Recognition of a DUF448 domain-containing protein by a nanobody

The target, from Brevibacterium paucivorans: MCVGCRKVEPTSKLSRFVSVQGSLTADTQRTLPGRGMWIHPTQACWKTARKKNAFARALRVRNLEVPDLPITESS

The starting nanobody: QVQLVESGGGLVQPGGRLRLSCAASGFTLGNAYVQWYRQSPGTERELVAAIWVPVGLTDYGDSVKGRFTISRDNAKTTVYLEMNSLKPEDTATYYCSARRLGVPYWGRGTQVTVSS

This is the structural model for those sequences.
């Protein structure tokens, strides 16, 4: 399930991300340990997930550094 | 030695085009989130464009959307910022930064000047 739009998709259509040293990290080889989250690699899904703070919640971490988007610092 | 090196800046006329490069030395950008920033004297730093290199997801600031394009090379060692339809307002020092596996990297910047 994409954490942005919540649609159930085959993992081939989604990108896996994990937390590494407290930072959101892409895991394209699907080799990094720990809990992962899955999301469409689209601006729309990223903006939605960021606005809802879905990354830290999906990864079940208290602190997660998520990179800023160029056009949105807050909503 | 691990570092980011910007290049491609210069003086250009309004309406002109430049392509900036952000090259990784001593590492690859294969898992990186790369951002271009710019700053003019007397202004705050502006986030211009960003790319998740592994997946190709990009985003742009409103002031440059439609004019600038961020991309990556196939080897994922260099990220580009293609700047078209340049305006005097685009004059700034342009910096790239990368975060890879939780580790941040910064470049020193390259100057872009748009003036007739």
């Amino acid at each position: 399930m994409c954490v942005g739009c919540r649609k159930v998709e085959p993992t081939s259509k989604l990108s896996r991300f994990v937390s590494v040293q407290g930072s959101l990290t892409a895991d394209t080889q699907r080799t990094l340990p720990g809990r992962g989250m899955w999301i469409h690699p689209t601006q729309a899904c990223w903006k939605t997930a960021r606005k809802k703070n879905a990354f830290a919640r999906a990864l079940r971490v208290r602190n997660l550094e998520v990179p800023d988007l160029p056009i949105t610092e807050s909503s | 030695q691990v570092q980011l090196v910007e290049s491609g800046g210069g003086l250009v006329q309004p309406g002109g085009r430049l392509r900036l490069s952000c090259a990784a030395s001593g590492f690859t950008l294969g898992n990186a989130y790369v951002q271009w920033y710019r700053q003019s004297p007397g202004t705050e730093r502006e986030l211009v464009a960003a790319i998740w290199v592994p997946v190709g997801l990009t985003d742009y600031g409103d002031s440059v959307k439609g004019r600038f394009t961020i991309s990556r090379d196939n080897a994922k060692t260099t990220v580009y910022l293609e700047m078209n339809s340049l305006k005097p307002e685009d004059t700034a020092t342009y910096y790239c930064s990368a975060r890879r596996l939780g580790v941040p990297y910064w470049g020193r910047g390259t100057q872009v000047t748009v003036s007739s």

The target site combines strand residues (S15, F17, V20 and S23 to A26), helical Q43 and W46, and loop residues including T28, P41, T42, E65 and the stretch from P67 to S74. Both chains are numbered sequentially, without an antibody numbering scheme. All structures and binding outcomes here are predictions, with no affinity measurements behind them.

Every substitution is in the nanobody, and each mutant is built on the baseline, the best design so far. The first baseline is the starting sequence, which has no reliable modelled pose.

1. For predicted binding, P54->A with V55->I in CDR2 is beneficial. A pose emerges, with A54 against target T28 and I55 against target F17 and P41. The larger isoleucine may suit this nonpolar patch, and removing proline may free the loop, but their effects cannot be separated. This mutant becomes the baseline.

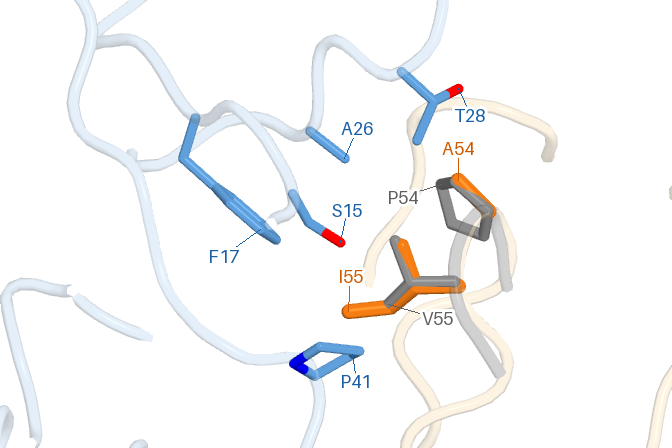
V55->I and P54->A near target F17, T28 and P41, with old side chains gray, new ones orange and target residues blue. Each close-up shows one of several predicted models, with close polar atoms joined by dashes; the description keeps to bonds found in a majority of the models.

2. The mutant with Y33->F, I55->V and D59->K is predicted to perform far worse than the baseline. No reliable pose remains. Y33 and D59 had hydrogen-bonded to the target backbone at D68 and I71, respectively. Phenylalanine lacks the hydroxyl, lysine reverses the charge and valine offers target F17 less surface, so any of the three could contribute.

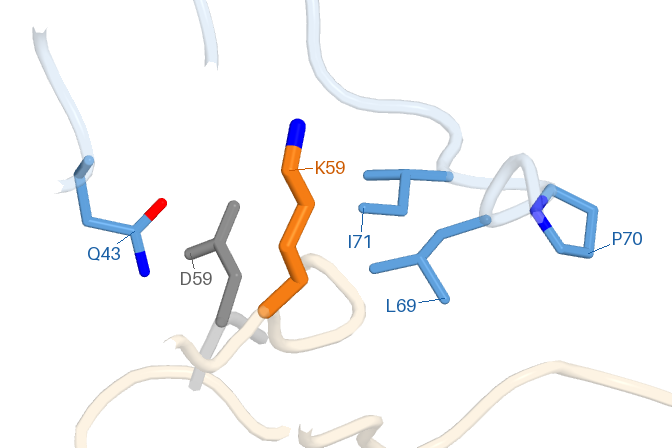
D59->K near target Q43, L69, P70 and I71.

3. Carrying L57->G, D59->E and G102->R, the binder is greatly impaired in predicted binding. Its placement becomes uncertain. Glycine removes the CDR2 leucine that lay against target T42, Q43, W46 and L69, a plausible cost, although the longer acid at 59 and the bulky arginine in CDR3 may also interfere.

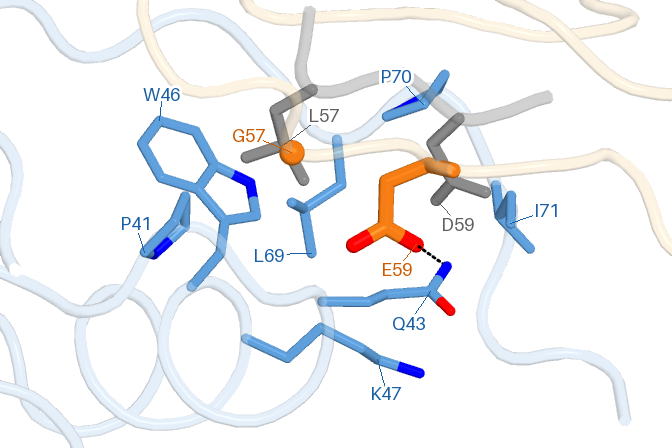
D59->E and L57->G near target Q43, W46, L69 and I71.

4. T58->A with L101->R is a probable impairment. The model no longer settles on a pose. T58 had bonded to target Q43 through its backbone, which alanine retains, and L101 only grazed target V20, Q21, T25 and L32. These contacts do not explain the decline.

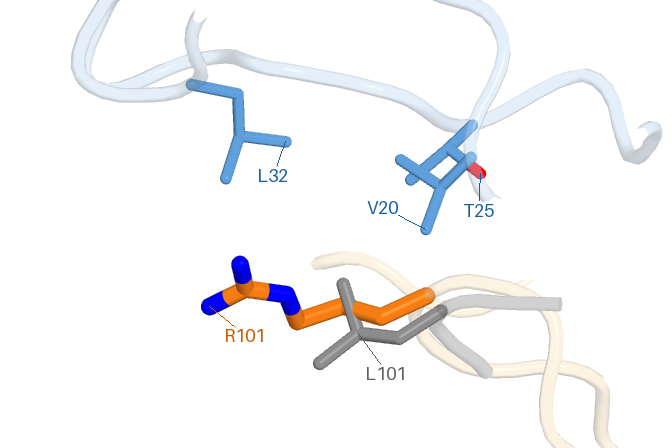
L101->R near target V20, T25 and L32.

5. Combining D59->L, L101->R and P104->R is predicted to be beneficial. The nanobody repositions. L59 gives up aspartate's bond to target I71 and rests on target Q43 and P70. In CDR3, R104 forms a salt bridge with target E65 where proline had no steady contact, while R101 only brushes target Q21. Framework Y37 gains a hydrogen bond to target D68, and framework L47 moves from target I71 to L69 and P70. Nonpolar packing and charge pairing may both help, and all three substitutions enter the baseline.

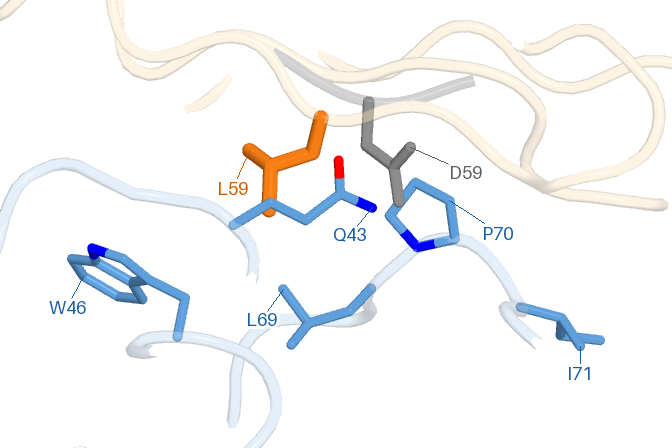
D59->L near target Q43, L69, P70 and I71.

6. The L59->I, R99->Y, R104->G mutant is expected to perform far worse than the baseline. It has no dependable pose. Both arginines that paired with target E65 are removed, which may leave that acid without a partner. The altered branching at 59 could also disturb packing on target P70.

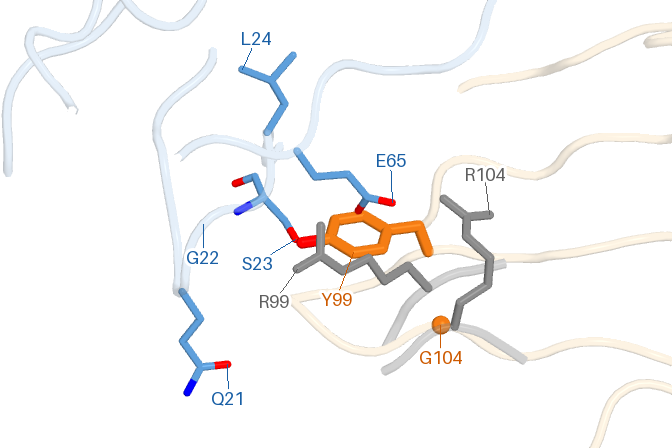
R99->Y and R104->G, overlaid on the baseline pose, near target S23 and E65.

7. With G30->S, W52->Y and L59->D, modelled binding is severely impaired. No convincing pose is found. W52 in CDR2 had spanned target F17, L24 and W46, a hydrophobic cluster that the smaller, more polar tyrosine may cover poorly. Leucine's packing at 59 is removed too, whereas G30 had no steady contact to lose.

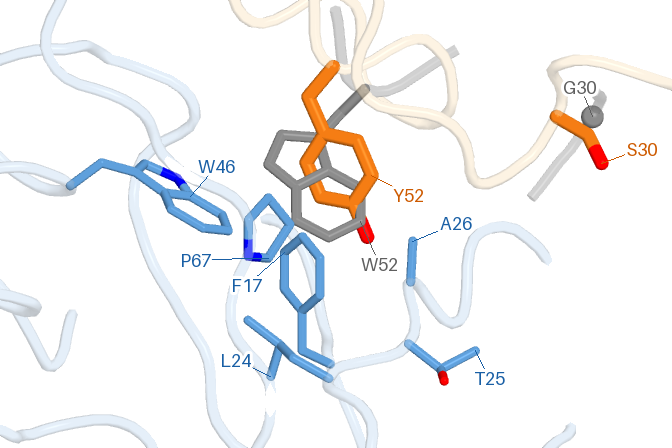
W52->Y and G30->S near target F17, L24 and W46.

8. L57->P, T58->K and L59->F together are a probable large impairment. P57 keeps target P41 but loses leucine's contacts with target T42 and W46. K58, like threonine, scarcely reaches target Q43, while F59 adds target W46 and L69 to its neighbours. Proline may distort CDR2, but the substitutions are not tested apart here.

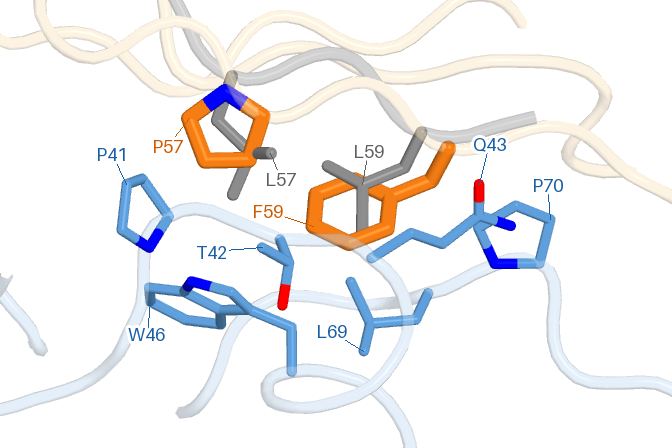
L59->F and L57->P near target P41, T42, W46 and L69.

9. For predicted binding, L59->W with G102->L is very harmful. The pose becomes unreliable. Tryptophan may be too large for leucine's place against target Q43 and P70, and replacing G102, which only skimmed target Q21, may restrict the CDR3 backbone.

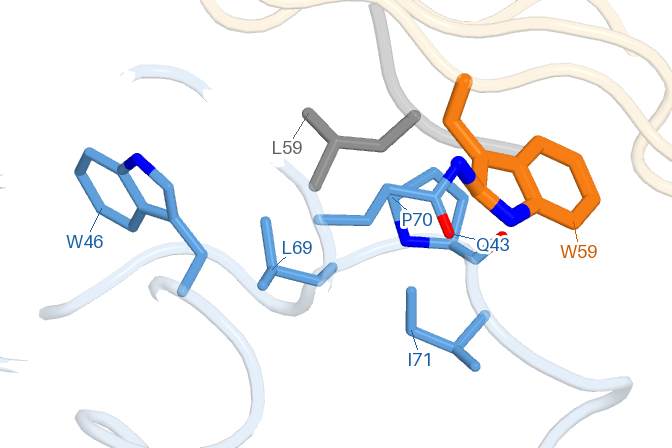
L59->W near target Q43, W46 and P70.

10. The R100->D mutant is predicted to perform better than the baseline. Neither side chain contacts the target steadily, but the neighbours change. R101 settles on target V20 and T25, and the G102 backbone gains a hydrogen bond to target S23 as R99 loses one. Reversing a charge within three consecutive arginines may ease repulsion and reshape CDR3. D100 joins the baseline.

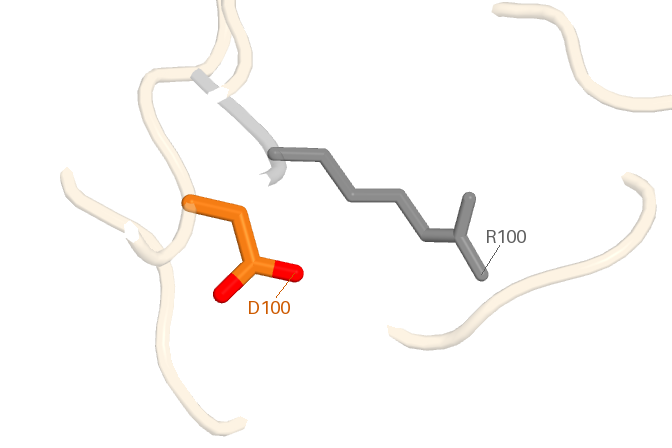
R100->D, with no target residue close enough to be drawn.

11. Carrying I55->K, L57->N and G102->S, the binder is much weaker in predicted binding. It cannot be placed with confidence. Polar side chains replace I55, which lay on target S15 and F17, and L57, which lay on target P41, T42 and W46. Lost hydrophobic packing is a likely cause, though serine may also disturb the backbone bond from 102 to target S23.

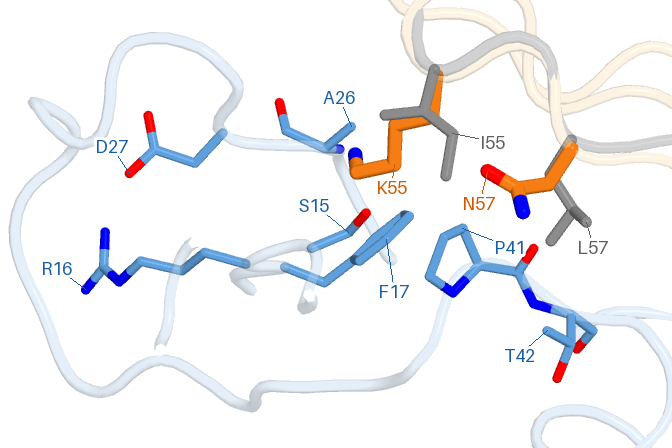
L57->N and I55->K, overlaid on the baseline pose, near target S15, F17, P41 and T42.

12. L59->F alone is a probable large impairment. The ring keeps target Q43 and P70 and adds W46 and L69, and some contacts appear elsewhere. However, framework Y60 and D62 lose hydrogen bonds to target Q43 and E73, respectively, and R101 leaves target V20. The extra bulk appears to displace neighbouring interactions, so a side chain can touch more of the target while the whole interface suffers.

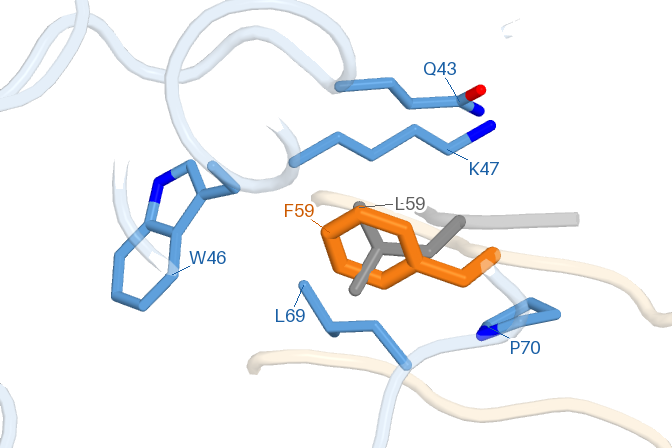
L59->F near target Q43, W46, L69 and P70.

13. The combination of G30->R, R99->L and V103->R is beneficial in the model. L99 keeps arginine's packing on target S23 and E65 without its salt bridge, while R104 still pairs with that acid. Positions 30 and 103 make no steady contact before or after, so the contacts leave the gain unexplained. All three substitutions are carried forward.

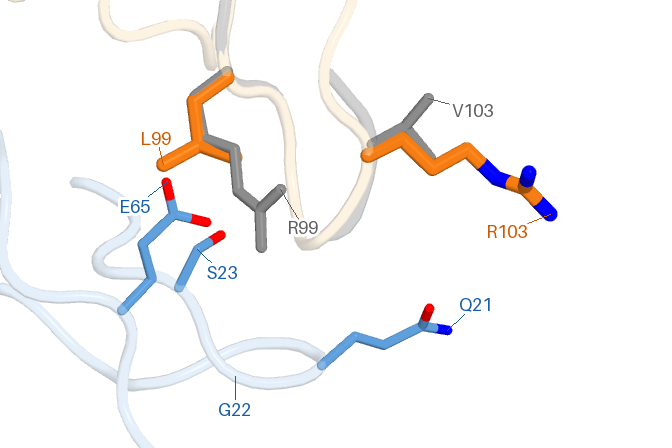
R99->L and V103->R near target S23 and E65.

14. The Y33->R, I55->Y, G102->F mutant is predicted to perform far worse than the baseline. The pose shifts. In CDR1, R33 trades tyrosine's bond to target D68 for one to target L24 and a salt bridge with target E65. Y55 spreads from target F17 to S15 and P41, and F102 meets target V20 and L32 but loses the bond to S23. Y37 and L47 release target D68 and P70, suggesting that the new contacts come at the expense of the hold on that loop.

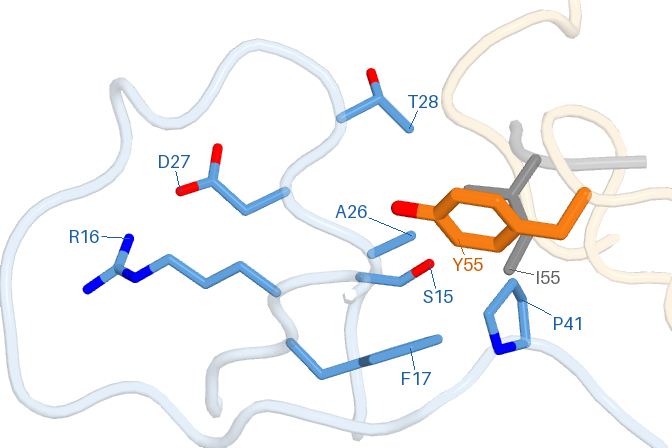
I55->Y near target S15, F17 and P41.

15. With the reversions L59->D and L99->R, computed binding is greatly impaired. R99 regains its salt bridge with target E65, but D59 touches target L69 in place of Q43 and P70. Again Y37 loses target D68 and L47 loses target P70. Since R99 coexisted with both contacts in earlier baselines, aspartate is the likelier cause, though it is not isolated.

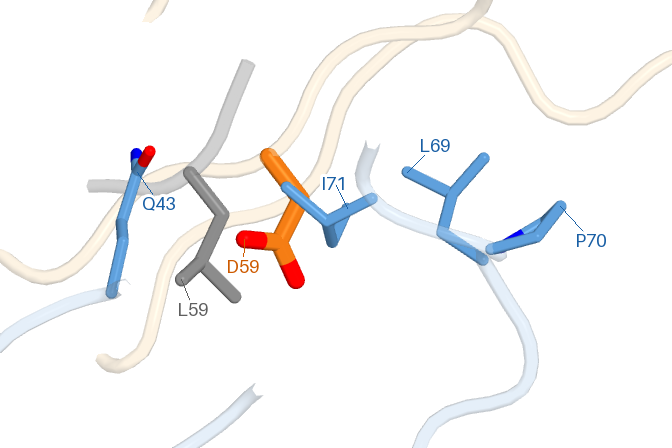
L59->D near target Q43, L69 and P70.

16. R30->G, L59->D and R104->P together are a probable large impairment. No trustworthy pose survives. R30 had no steady contact, but the other reversions remove leucine's packing on target Q43 and P70 and the only salt bridge to target E65, either of which could matter.

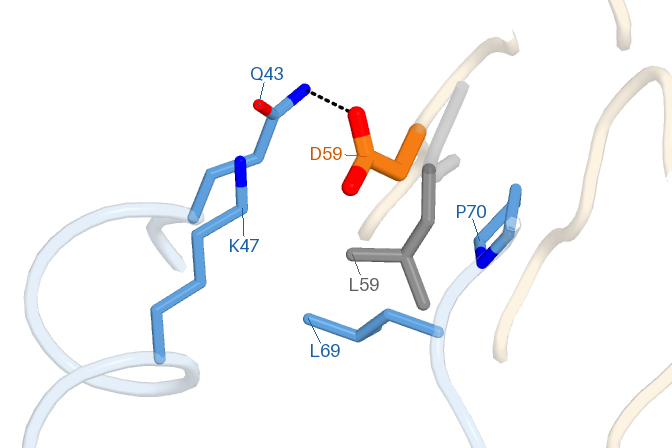
L59->D near target Q43, K47, L69 and P70.

17. For predicted binding, L57->I with D100->E is very harmful. I57 keeps target P41 and W46 but exchanges T42 for F17, and E100 loses aspartate's faint contact with target S23. Framework D62 lets go of target I71, T72 and E73. Both substitutions preserve chemical character, so branching or side-chain length may be what unsettles the fit.

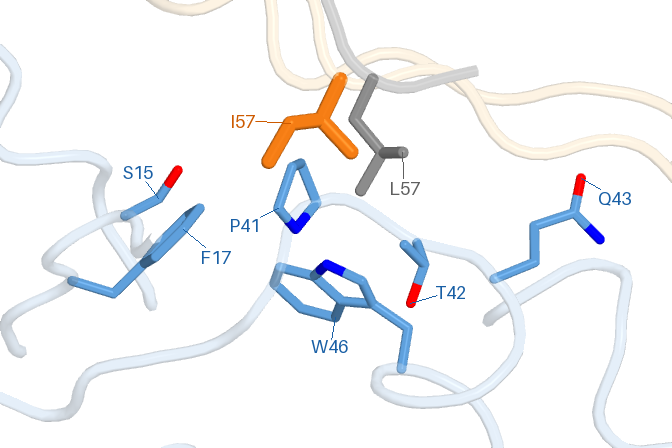
L57->I near target F17, P41, T42 and W46.

The best design overall is mutant 13, which has a confidently modelled interface and is predicted to bind far better than the start. It carries G30->R, P54->A, V55->I, D59->L, R99->L, R100->D, L101->R, V103->R and P104->R.

Its sequence: QVQLVESGGGLVQPGGRLRLSCAASGFTLRNAYVQWYRQSPGTERELVAAIWVAIGLTLYGDSVKGRFTISRDNAKTTVYLEMNSLKPEDTATYYCSALDRGRRYWGRGTQVTVSS

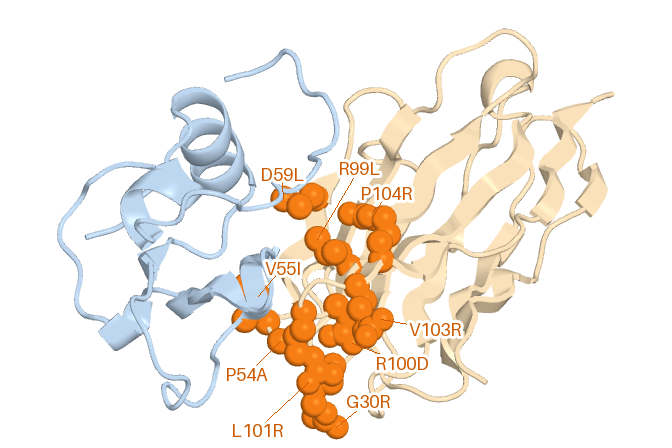
The whole final complex, with the target pale blue, the binder pale orange and side chains that differ from the start as orange spheres.

For this target, the predictions favor a closely fitted hydrophobic CDR2: W52 on target F17, L24 and W46, I55 on target F17, L57 on target P41, T42 and W46, and L59 on target Q43 and P70. They also favor a hold on the target loop from P67 to E73, through hydrogen bonds from Y33, Y37 and D62 and packing by L47, with the Y60 backbone bonded to target Q43. In CDR3, they favor arginine at 104 opposite target E65, L99 against target S23 and E65, R101 over target V20 and T25, and glycine at 102, whose backbone bonds to target S23. Aspartate is preferred to arginine at 100, apparently for its effect on the loop.

The clearest choice to avoid is phenylalanine at 59, which is predicted to be harmful on its own. Polar residues at 55 or 57, a return to aspartate at 59, and replacement of Y33, W52, L57, G102 or R104 are also disfavored, though that evidence comes only from combined substitutions.